# Reading a nanobody interface, swap by swap

The target is the antitoxin subunit of a toxin-antitoxin system from an unclassified Ignavibacteria organism, or possibly one domain of it. Its site spans a helical surface and a neighbouring strand, mixing hydrophobic and charged side chains.

Target sequence: MSKEIIAEKIDLILESISIIHERMSKINSADQFVSSPFGIMLLDSIVIRLQIIGEQTKGIDKLDKLLLPKFPSVEWNKIMRLRDLISHHYEDIDYEDIDYEIVFQICKNELPRLTNELQKIKLELRDT

Starting binder, a 121-residue nanobody: QVQLVESGGGLVQAGGSLRLSCAASGFTFIILGMHWYRQAPGKEREWVAAISSGGGFTHYADSVKGRFTISRDNAKNTVYLQMNSLKPEDTAVYYCNVYAETATGGFEEYWGQGTQVTVSA

All structures here are computed, and whether a swap helps, hurts or preserves binding is likewise calculated rather than measured. Numbering runs sequentially along each chain and follows no antibody scheme.

The starting design, our first running best, uses all three binding loops. CDR1 and CDR2 hydrogen-bond to target D44, while CDR3 covers target M41 and forms salt bridges with R23 and R49.

## I31→S + E101→D

In this model, I31→S + E101→D appears to leave the binder no better or worse at binding. Neither residue at CDR1 position 31 makes a lasting target contact. In CDR3, the shorter aspartate keeps glutamate's salt bridges to target R23 and R49 and its hydrogen bond to S45, suggesting that either acid can serve. The starting design stays.

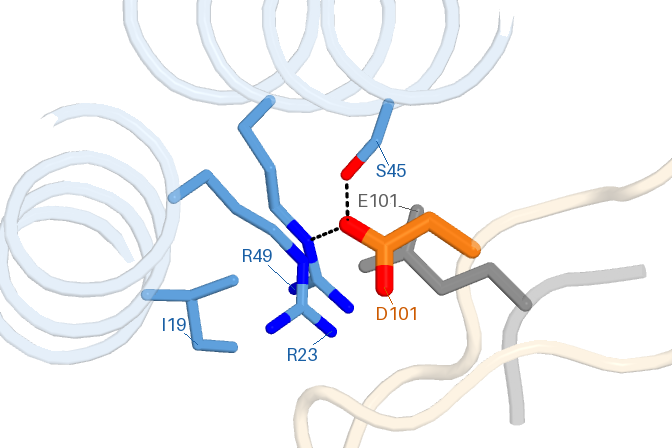
E101→D beside target R23, S45 and R49, with the old side chain gray, the new one orange and target residues blue. In every panel, a dashed line is a polar contact in that particular model; the text goes by what most predictions agree on, which may be fewer bonds.

## G55→L + F107→L

Our model suggests that G55→L + F107→L greatly enhances recognition of the target. In CDR2, G55 only grazes target Y95, whereas leucine rests against V47 and R83. In CDR3, L107 keeps phenylalanine's contacts with target R23 and M41 but gives up S45.

The added nonpolar surface at 55 plausibly helps, but the whole binder also shifts, and neither swap is tested alone. Both are carried forward.

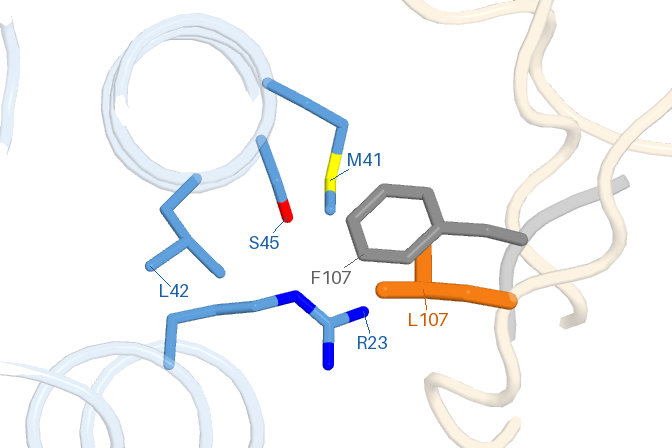
F107→L near target R23, M41 and S45.

## L32→G + S52→T + F57→L

This variant's affinity is estimated to be lower than that of the running best. Glycine at 32 trades packing against target M41 and S45 for a backbone hydrogen bond to D44. T52 lies against target D44, as serine does. F57 spans target E96, D97 and I98, but leucine scarcely reaches I98. Lost packing is a likely cost, and the swaps are dropped.

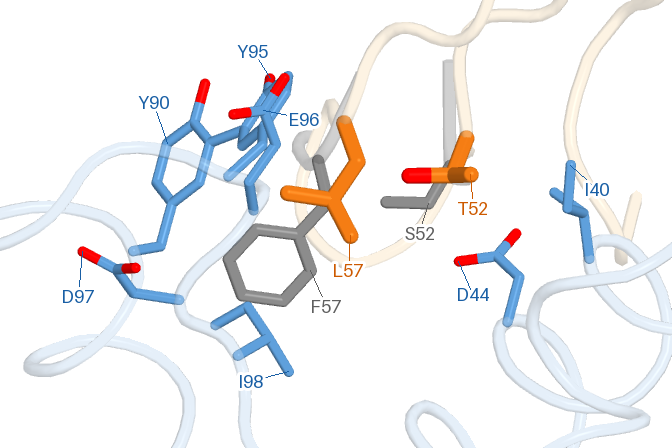
F57→L + S52→T near target D44, E96, D97 and I98.

## L55→K + F57→Y + L107→W

By prediction, L55→K + F57→Y + L107→W severely compromises binding. Lysine loses leucine's hold on target V47 and R83 and only skims the strand, despite the acidic E96 and D97 there. With the binder repositioned, Y57 leaves target E96 through I98 for V34 and Y100. W107 adds target F38 to its neighbours, a reminder that an extra contact need not mean a better design. None is kept.

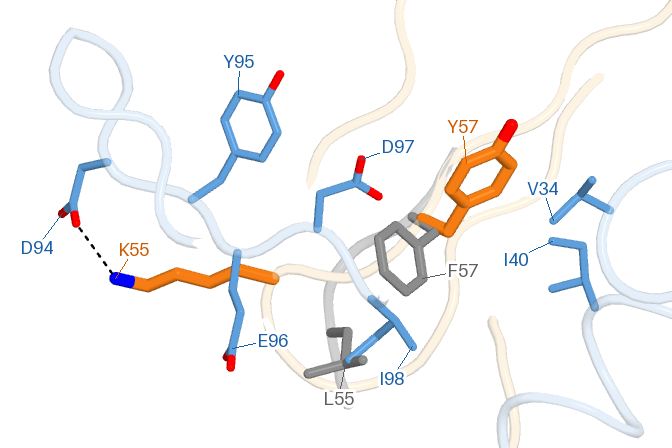
F57→Y + L55→K near target V34 and Y95 through I98, with the old binder laid onto the new pose.

## S52→N + F57→W + A103→N

In this model, these swaps appear to leave the binder better at binding. Where serine simply lies against target D44, N52 adds hydrogen bonds to D44 and the backbone of I40, plausibly because its amide reaches farther. W57 keeps target I98 and exchanges E96 and D97 for the hydrophobic L43. Position 103 stays at the fringe of the interface, while binder S53 gains a hydrogen bond to target D44. This becomes the running best.

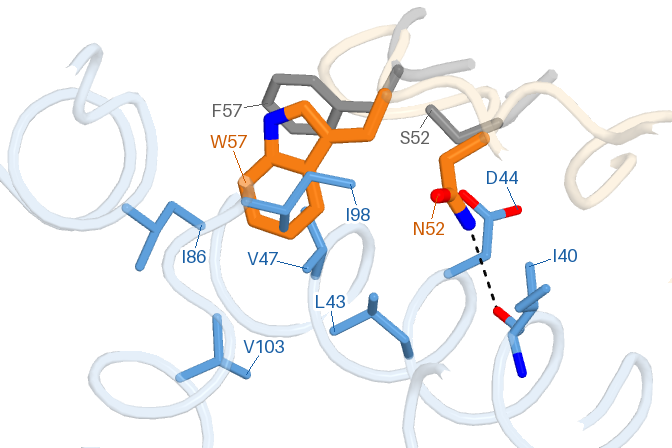
F57→W + S52→N among target I40, L43, D44 and I98.

## I30→P + N52→F + W57→G

Our model suggests that this trio hinders recognition. Proline loses isoleucine's contact with target I48, and glycine loses tryptophan's with L43 and I98. F52 settles against target I40, L43 and D44, but its ring cannot replace asparagine's hydrogen bonds. Any of these losses could matter, and the running best stands.

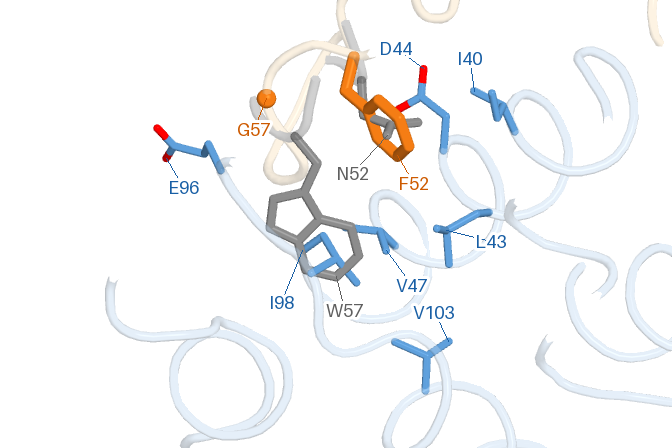
W57→G + N52→F among target I40, L43, D44 and I98.

## G54→I + G105→E

The G54→I + G105→E variant's affinity is estimated to be far lower than that of the running best. Beforehand, the backbones of G54 and G105 hydrogen-bond to target D44 and R23, respectively. Afterwards, the binder cannot be placed reliably, so its contacts are unknown. Glycine allows backbone shapes that other residues resist, which may matter in either loop. Both glycines stay.

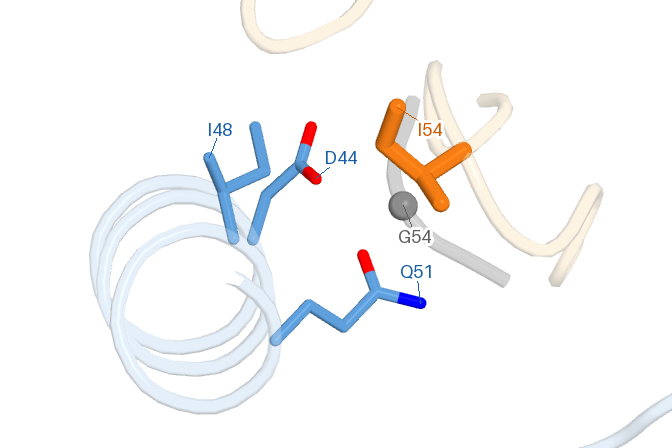
G54→I near target D44, I48 and Q51.

## G33→E + A50→L + S53→T

The calculations indicate that this combination sharply compromises binding. In the running best, G33 and S53 hydrogen-bond to target D44, and A50 brushes I40. No dependable complex emerges for the variant. Crowding is a reasonable guess, as is repulsion between the new glutamate and target D44. The swaps are discarded.

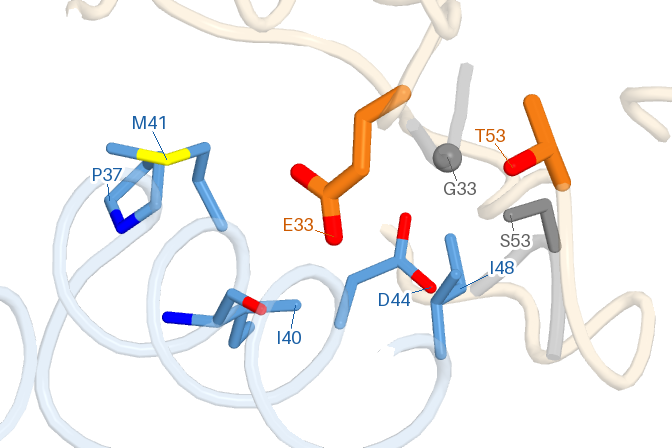
G33→E + S53→T near target I40, M41 and D44.

## I30→F + L55→V + W57→N

In this model, I30→F + L55→V + W57→N appears to improve binding. F30 extends isoleucine's contact with target I48 to I52. V55 lies against target I98, leaving leucine's partners V47, I86 and S87. N57 gives up target L43 but sits against D97 and I98 and hydrogen-bonds to the I98 backbone.

Binder G56 also gains a backbone hydrogen bond to target Y95, although N52 and S53 lose some hydrogen bonding to the helix. Closer engagement of the strand and broader packing at 30 may outweigh that loss. All three swaps are carried forward.

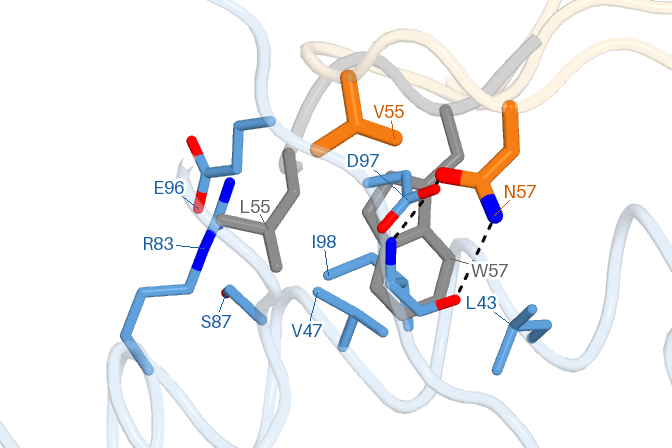
W57→N + L55→V near target L43, V47, D97 and I98.

## F30→L + N103→D + G105→S

Our model suggests that these swaps hinder recognition. Leucine loses target I52 and only grazes I48. The backbone hydrogen bonds from binder T102 and N103 to target R49 disappear, as does that from G105 to target R23. Aspartate might seem a natural partner for the nearby arginines, yet D103 finds no stable contact. The running best is unchanged.

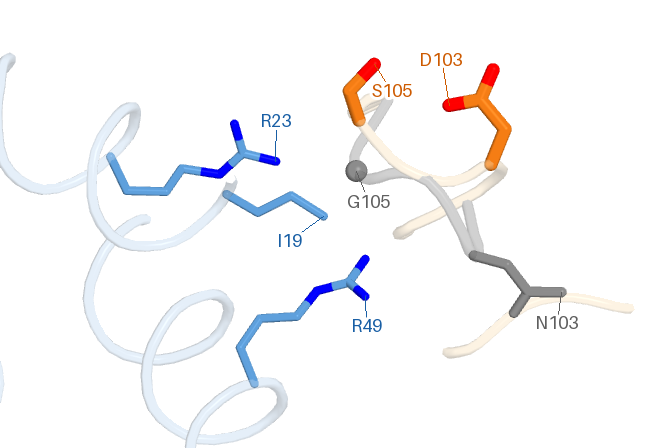
G105→S + N103→D beside target I19, R23 and R49.

## F30→I + Y99→R

The F30→I + Y99→R variant's estimated affinity falls below that of the running best. Isoleucine keeps target I48 but loses I52, and arginine hardly meets M41, the target methionine that Y99 covers. Binder N52 and S53 regain hydrogen bonds, while N103 loses its bond to target R49. Poorer hydrophobic packing may explain the result, and neither swap is kept.

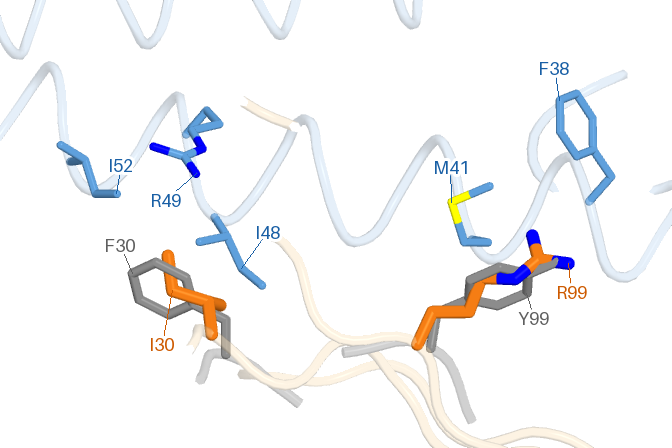
F30→I + Y99→R near target M41, I48 and I52.

## N52→Y + S53→N + L107→T

As computed, this set appears to compromise binding badly. N52 and S53 normally hydrogen-bond to target D44, and L107 leans on R23 and M41. The variant has no trustworthy placement to compare. Larger residues may crowd target D44, and threonine may cover M41 poorly, but both ideas are conjecture. The variant is set aside.

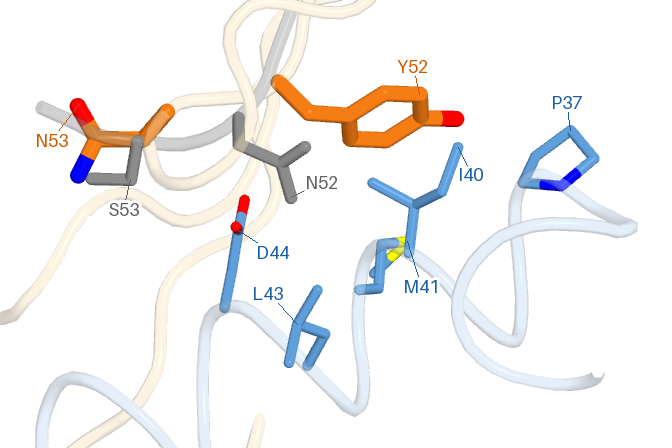
N52→Y + S53→N near target I40, L43 and D44.

## A50→Y + G105→Q

In this model, A50→Y + G105→Q appears to leave the binder much worse at binding. A50 now sits against target I40, where a tyrosine ring may not fit, and G105 offers its backbone to target R23. The new complex is too uncertain to show which swap causes trouble. Both are dropped.

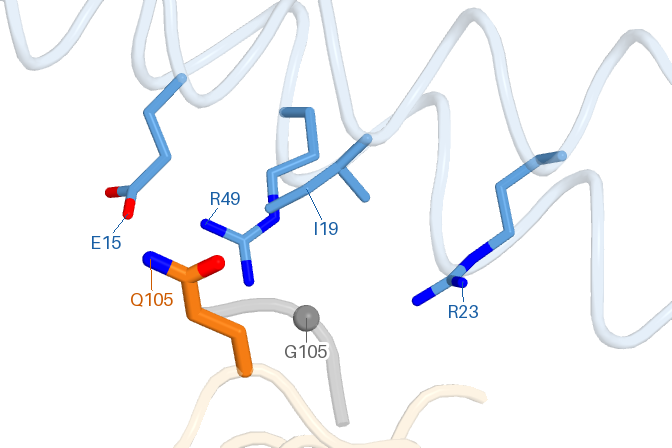
G105→Q near target I19 and R23, with the variant laid onto the earlier design's pose.

## L32→S + G56→I + T104→F

Our model suggests that these swaps strongly hinder recognition. In the running best, L32 lies across target M41, D44 and S45, the G56 backbone hydrogen-bonds to target Y95 and E96, and T104 is peripheral. The variant yields no reliable arrangement. Serine may sacrifice packing, or branched isoleucine may distort the pairing with the strand. Nothing is carried forward.

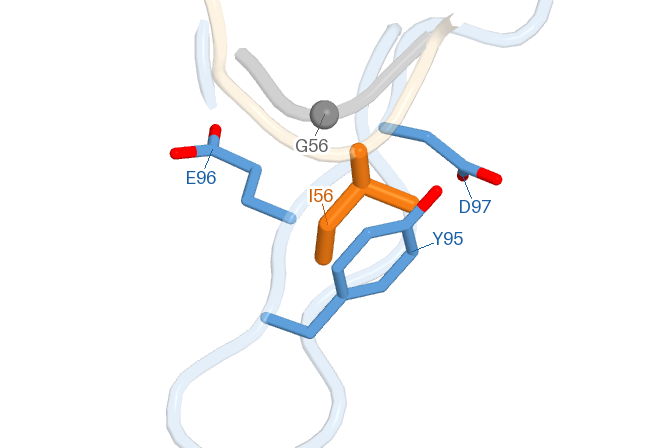
G56→I beside target Y95, E96 and D97, with the variant laid onto the earlier design's pose.

## F30→W + G54→D + N103→W

This variant's affinity is estimated to be close to that of the running best. W30 retains target I48 and I52 and adds R49. Position 54 only brushes target R83 before and after, so glycine is apparently not essential there. W103 preserves the hydrogen bond to target R49, which runs through the binder's backbone. With no clear gain, the running best stays.

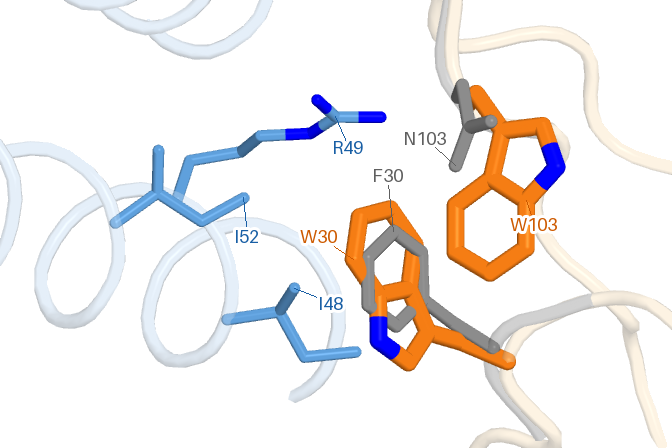
F30→W + N103→W beside target I48, R49 and I52.

## What this target wants

The best design overall carries I30→F + S52→N + G55→V + F57→N + A103→N + F107→L. It is predicted to bind far better than the start, with a confidently modelled interface.

Final sequence: QVQLVESGGGLVQAGGSLRLSCAASGFTFFILGMHWYRQAPGKEREWVAAINSGVGNTHYADSVKGRFTISRDNAKNTVYLQMNSLKPEDTAVYYCNVYAETNTGGLEEYWGQGTQVTVSA

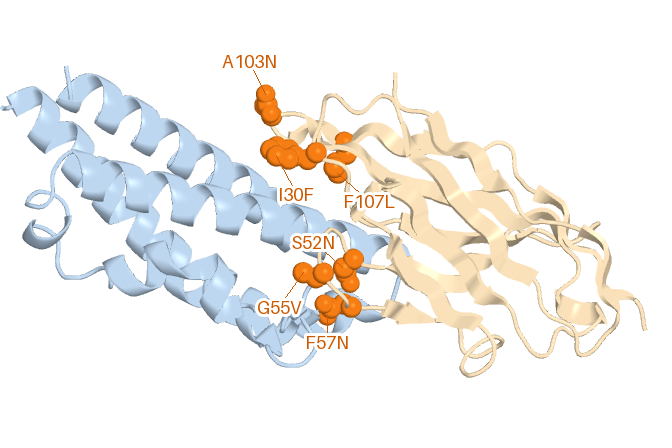
The final complex, with the target pale blue, the binder pale orange and side chains that differ from the start as orange spheres.

Because the swaps come in groups, preferences at single positions remain inferences. Around target D44, the predictions favor small residues at binder positions 33 and 53 and a hydrogen-bonding asparagine at 52. Target R23 and R49 suit an acid at 101, supported by backbone hydrogen bonds from CDR3.

The favored packing puts an aromatic at binder position 30 against target I48 and I52, binder L32, Y99 and L107 around target M41, and binder H35, W47 and A50 against target I40. Toward the strand, the predictions favor an aliphatic residue at 55, glycine at 56, and a side chain at 57 that stays against target I98, as asparagine does while also bonding to its backbone.

The predictions argue against adding bulk at binder positions 33, 50 and 53, placing aromatics at 52, replacing G56 or G105, and exchanging packing residues for charged ones at 55 or 99.